Q: The target is the bacterial ribonuclease VapC: MAKWVLDASAVLALLANERGAEQVQAALGSAVISAVNLAEVLAKLSDRGATVAELRLVRTSLDIEVRSFGERAALRASTLRGTTKSFGLSIGDRACLALALEEGLPALTTDRAWSALDVGVDVRSLR

The starting minibinder is: DEEEDLEEILKALKKLLRILKRRAKRAEGEEKEEIKEKIEILIRFLRNFLKKNFGDDDDEEEIELIVD

Structure prediction before any mutation:
Amino acid sequence: MAKWVLDASAVLALLANERGAEQVQAALGSAVISAVNLAEVLAKLSDRGATVAELRLVRTSLDIEVRSFGERAALRASTLRGTTKSFGLSIGDRACLALALEEGLPALTTDRAWSALDVGVDVRSLR
Amino acid sequence: DEEEDLEEILKALKKLLRILKRRAKRAEGEEKEEIKEKIEILIRFLRNFLKKNFGDDDDEEEIELIVD
């Protein structure tokens, strides 16, 4: 069963072998990610020149379950905007937090500012 | 810088190869065979990627070190 929700920064840190990568690697077999955050990861790689074939390889090699981002998730993410606005969180960040709330799971991120959020999510900062 | 961007992609692909190799060591049965297939596909992609973008020599040895 899933034990972690990952945001895009956590996955990017893993792929770049940056600080926190070992912790993310240990979570992979029990991690979920919003489709919005997966799209952000793949977009970053695409911006760096990754081909569609390489993006597919990245996706199929990662052992992460992907959760759809539908109307219910969008509504939940939007309710977080008021309490997260001063932190400058993106729609992707709110999608991650919404998924963590829905699943009742802690969120892994590299963003230390998330630790100060009061949104009912147990946040584990990799930095 | 285009060369720097390509190296970041290469780094990501090599990290994925290391992850798959580690999983394969711990897996058994059908799961192990599925992971081995992914490893073979990734190795083929890495070799083609290196040939197209970086030339042939030193990076091939690096891939072999990761696999071994």

A: Every structure described here, and every gain, loss or lack of change, is computed rather than measured.

Q: What happens with binder Lys11 to Glu, Lys15 to Arg and Ile19 to Arg? On the target, Lys11 touches Ala16, Lys15 touches Leu14 and hydrogen-bonds to Asn17 and Gln25, and Ile19 rests on Leu14, Gln25 and Leu28.

A: The variant ranks worse than the start, and its placement is uncertain. A charged arginine may suit the target's leucines poorly, but any of the substitutions could be responsible.

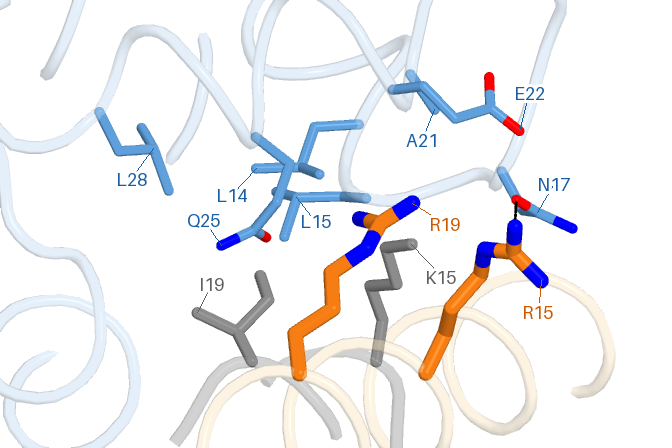
Binder Lys15 to Arg and Ile19 to Arg near target Leu14, Asn17, Gln25 and Leu28, with old side chains gray, new ones orange and target residues blue. Each close-up shows one of several predicted models, with close polar atoms joined by dashes; the text goes by what most predictions agree on, which may be fewer bonds.

Q: Binder Phe45, in the second helix, lies against target Ala53 and Leu57. What about Phe45 to Ile?

A: It is predicted to be neutral, though without a reliable pose. The ring may be dispensable, but the start remains the current lead.

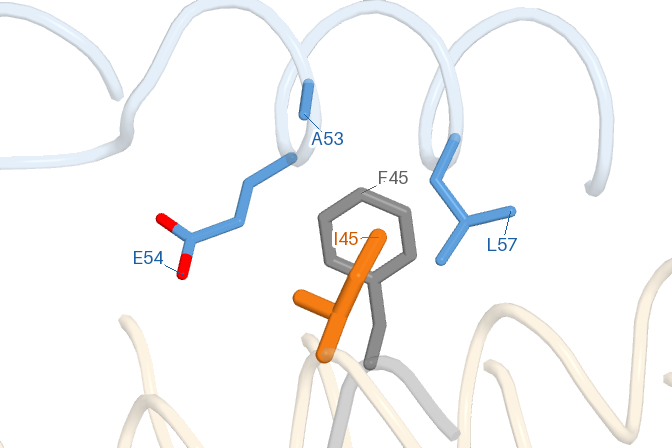
Binder Phe45 to Ile beside target Ala53, Glu54 and Leu57.

Q: And binder Lys38 to Arg? The lysine hydrogen-bonds to the backbone of target Thr60.

A: This is predicted to be damaging, and the binding mode is unclear. The charge is preserved, so arginine's broader tip may fit that backbone less well.

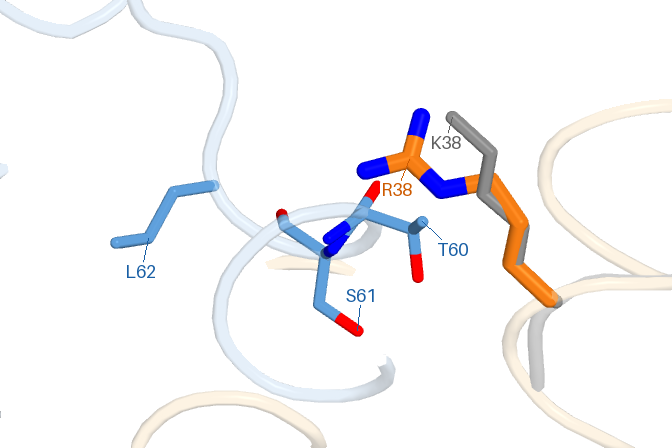
Binder Lys38 to Arg, overlaid on the earlier pose, near target Thr60, Ser61 and Leu62.

Q: How do binder Leu16 to Met, Arg23 to His and Leu42 to Tyr fare together? Leu16 nestles among target Leu15, Val58, Ser61 and Leu62, Arg23 forms a salt bridge with target Asp63, and Leu42 touches target Leu57.

A: They score below the current lead, with no dependable pose. Histidine would probably give up the salt bridge and tyrosine adds bulk, but the effects cannot be separated.

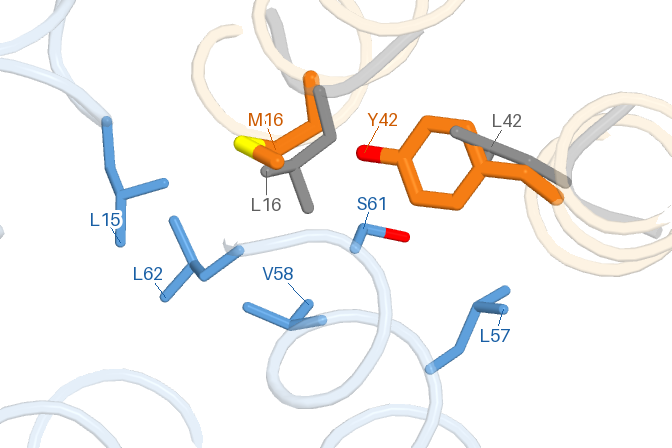
Binder Leu16 to Met and Leu42 to Tyr near target Leu15, Leu57, Val58 and Leu62.

Q: Take binder Asp5 to Ser, Ile19 to Leu and Phe49 to His. Asp5 touches target Arg48, Ile19 meets target Leu14, Gln25 and Leu28, and Phe49 leans on target Glu54.

A: The modelled interaction gets stronger, and this becomes the current lead. Ser5 and Leu19 keep their predecessors' partners, while His49 adds a hydrogen bond to Glu54. Binder Ile9 also trades target Gly49 for Leu45. A ring that can donate a hydrogen bond plausibly suits a glutamate better than phenylalanine does, though its contribution is not isolated.

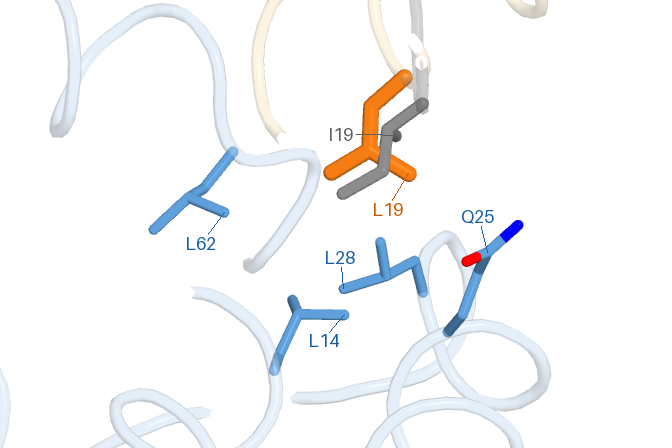
Binder Ile19 to Leu among target Leu14, Gln25, Leu28 and Leu62.

Q: What about binder Leu19 to Phe, at that same patch of target Leu14, Gln25 and Leu28?

A: It is predicted to be strongly deleterious, leaving the placement in doubt. Since isoleucine and leucine both fit, the site probably favors a medium aliphatic side chain over a rigid ring.

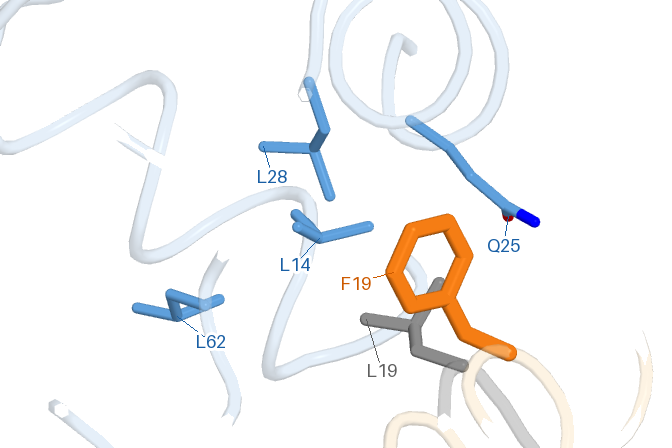
Binder Leu19 to Phe near target Leu14, Gln25, Leu28 and Leu62.

Q: Binder Leu16 contacts target Leu15, Val58, Ser61 and Leu62. What does Leu16 to Gln do?

A: The variant ranks far worse and has no trustworthy pose. Burying a polar amide among mostly hydrophobic neighbors is likely costly.

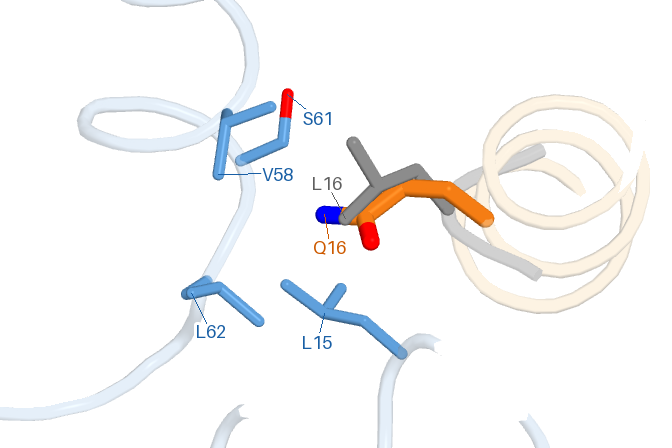
Binder Leu16 to Gln, overlaid on the earlier pose, among target Leu15, Val58, Ser61 and Leu62.

Q: Consider binder Glu8 to Ser, Arg22 to Lys and Arg23 to Gln. In the current lead, Glu8 forms a salt bridge with target Arg48, Arg22 grazes target Gln25, and Arg23 touches target Asp63 and hydrogen-bonds to the target's Ser61 backbone.

A: The modelled interaction gets weaker. Ser8 hardly reaches Arg48, Lys22 still only grazes Gln25, and Gln23 keeps Asp63 but loses the backbone bond. The hydrogen bond from binder His49 to target Glu54 also disappears. These polar losses may together explain the decline.

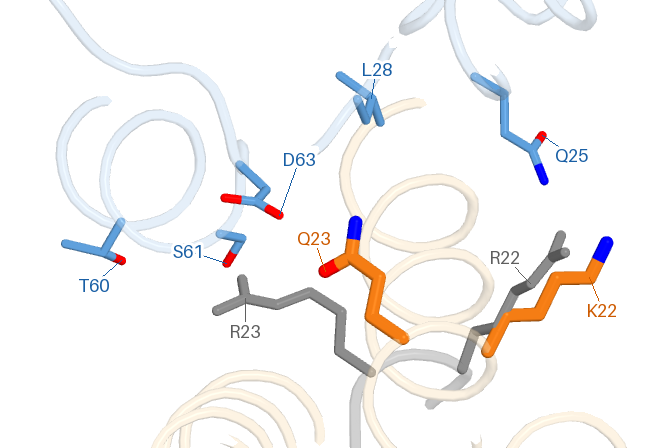
Binder Arg22 to Lys and Arg23 to Gln near target Gln25, Ser61 and Asp63.

Q: What of binder Arg23 to Leu with Lys38 to Leu? They hydrogen-bond to the target backbone at Ser61 and Thr60 respectively, and also touch target Asp63 and Leu57.

A: The pair scores far below the current lead, and no clear pose emerges. Leucine side chains cannot make either hydrogen bond, which may leave this edge of the interface unanchored.

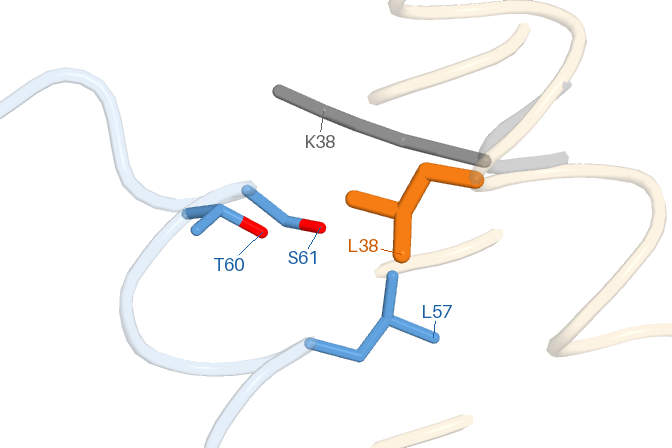
Binder Lys38 to Leu, overlaid on the earlier pose, near target Leu57, Thr60 and Ser61.

Q: And binder Ile9 to Gln, Lys11 to Phe and Leu16 to Val? Ile9 sits against target Leu45, Arg48 and Ala50, Lys11 against target Ala16, and Leu16 in the pocket around target Val58.

A: The combination is predicted to be very damaging, with an unresolved binding mode. Glutamine makes a hydrophobic contact polar and valine may underfill the pocket, but phenylalanine could contribute too.

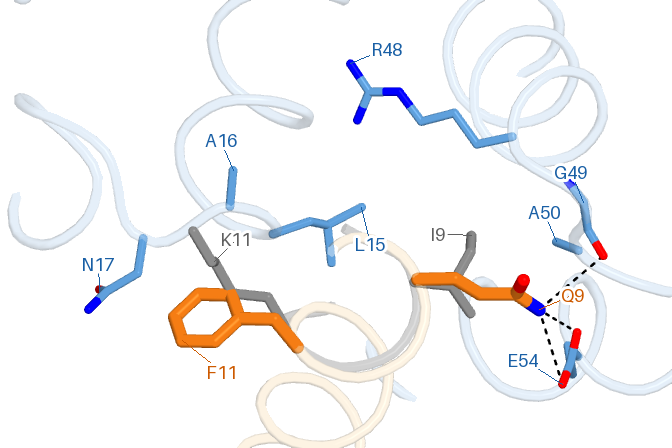
Binder Ile9 to Gln and Lys11 to Phe near target Ala16, Arg48 and Ala50.

Q: Suppose binder Lys11 to Leu comes with Lys15 to Leu. Lys11 touches target Ala16, while Lys15 touches target Leu14 and hydrogen-bonds to Asn17 and Gln25.

A: The modelled interaction gets much weaker, and the pose is unreliable. Leucine offers nothing to the two target amides, a likely cost, although the change at position 11 may also matter.

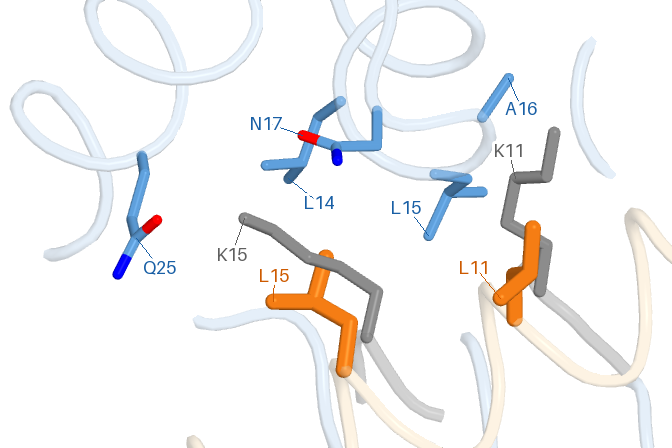
Binder Lys11 to Leu and Lys15 to Leu near target Leu14, Ala16, Asn17 and Gln25.

Q: Binder Ser5 touches target Arg48. What about Ser5 to Asp, restoring the starting residue?

A: That is predicted to be beneficial and becomes the current lead. Asp5 touches the same arginine without a salt bridge, so the contacts don't explain the gain, though opposite charges may help. It suggests that the earlier improvement came from binder Leu19, His49 or both.

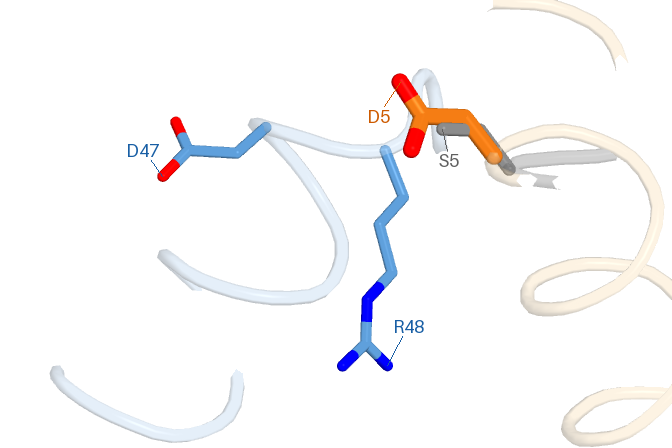
Binder Ser5 to Asp beside target Asp47 and Arg48.

Q: How about binder Leu16 to Phe with His49 to Asp? Here Leu16 touches target Val58 and Leu62, and His49 hydrogen-bonds to target Glu54.

A: This ranks far worse, with no convincing placement. Aspartate would put a negative charge beside a glutamate, and phenylalanine may crowd the pocket. Either could account for it.

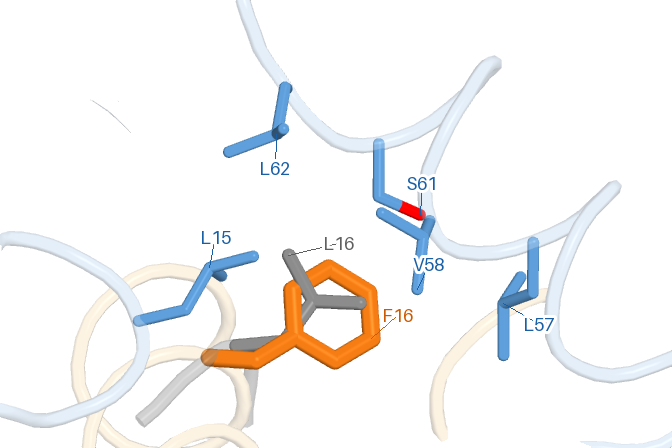
Binder Leu16 to Phe, overlaid on the earlier pose, near target Leu15, Val58 and Leu62.

Q: What does binder Phe45 to Ile do in the current lead, where the ring covers target Ala53, Glu54 and Leu57?

A: Here it is predicted to be advantageous and is carried forward. Ile45 keeps only Glu54, but binder Leu13 now reaches that residue too. The smaller side chain may let the helices settle differently. The same substitution made no difference in the start, so its value seems to depend on binder Leu19, His49 or both.

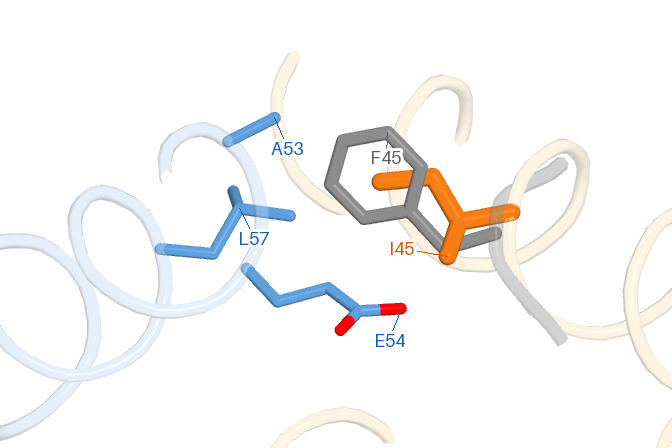
Binder Phe45 to Ile next to target Ala53, Glu54 and Leu57.

Q: And binder Leu16 to Trp, where the leucine meets target Leu15, Val58 and Leu62?

A: It scores far below the current lead, and its position on the target is uncertain. Tryptophan is probably too large. Together with the glutamine result, this suggests that both size and hydrophobicity matter here.

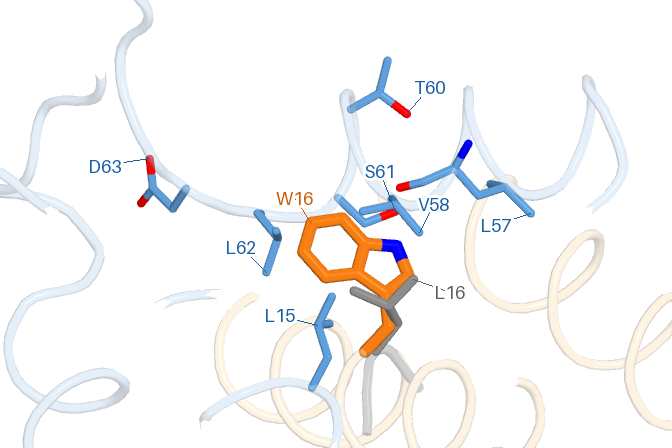
Binder Leu16 to Trp, overlaid on the earlier pose, among target Leu15, Val58, Ser61 and Leu62.

Q: What about binder Leu42 to Ala with Leu46 to Ile? Leu42 now only brushes target Leu57, and Leu46 has no consistent target contact.

A: The variant ranks better and becomes the current lead. Ala42 sits against Leu57, while Ile46 still has no steady partner on the target. Binder Leu16 gains target Leu57 and Ser61, and binder Arg23 swaps its bond to the Ser61 backbone for a salt bridge with target Asp63. Binder Glu8 and Lys15 lose their packing against target Arg48 and Leu15 respectively. Alanine may allow a closer approach, but isoleucine could also adjust the binder's own packing.

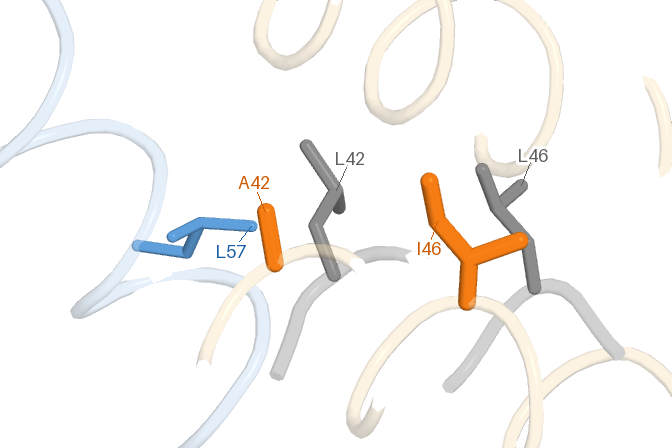
Binder Leu42 to Ala and Leu46 to Ile near target Leu57.

Q: Which design is best overall?

A: That last variant, which ranks far better than the start and has a confidently predicted interface. It carries Ile19 to Leu, Leu42 to Ala, Phe45 to Ile, Leu46 to Ile and Phe49 to His.

Its sequence is: DEEEDLEEILKALKKLLRLLKRRAKRAEGEEKEEIKEKIEIAIRIIRNHLKKNFGDDDDEEEIELIVD

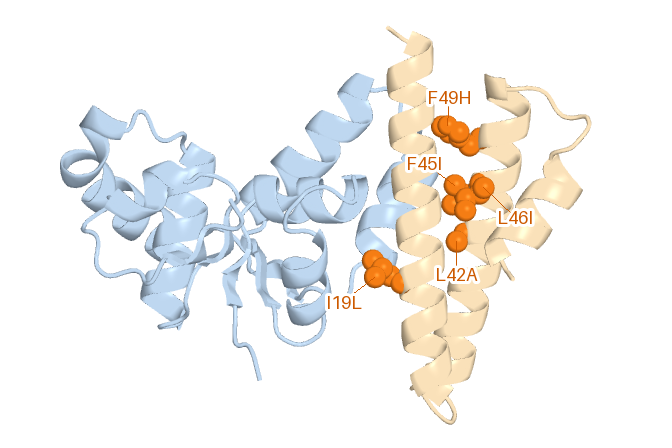
The final complex, with the target pale blue, the binder pale orange and side chains that differ from the start as orange spheres.

Q: What does this target want from a binder?

A: The predictions favor medium aliphatic side chains on the binder's first helix: Leu16 in the pocket of target Leu15, Leu57, Val58, Ser61 and Leu62, Leu19 against target Gln25 and Leu28, and Ile9 against target Leu45, Arg48 and Ala50. On the second helix they favor compact residues facing target Leu57, namely Ile45 and, with Ile46 alongside, Ala42.

Around this core, they favor polar partners. Binder Asp5 lies by target Arg48, Lys15 bonds to target Asn17 and Gln25, Arg23 pairs with target Asp63, Lys38 bonds to the target's Thr60 backbone, and His49 bonds to target Glu54.

The clearest things to avoid in the binder are glutamine or tryptophan at 16, phenylalanine at 19 and arginine at 38. Replacing the hydrogen-bonding lysines and arginine with leucine, or placing an acid opposite target Glu54, also looks unfavorable, though that evidence comes only from combined substitutions.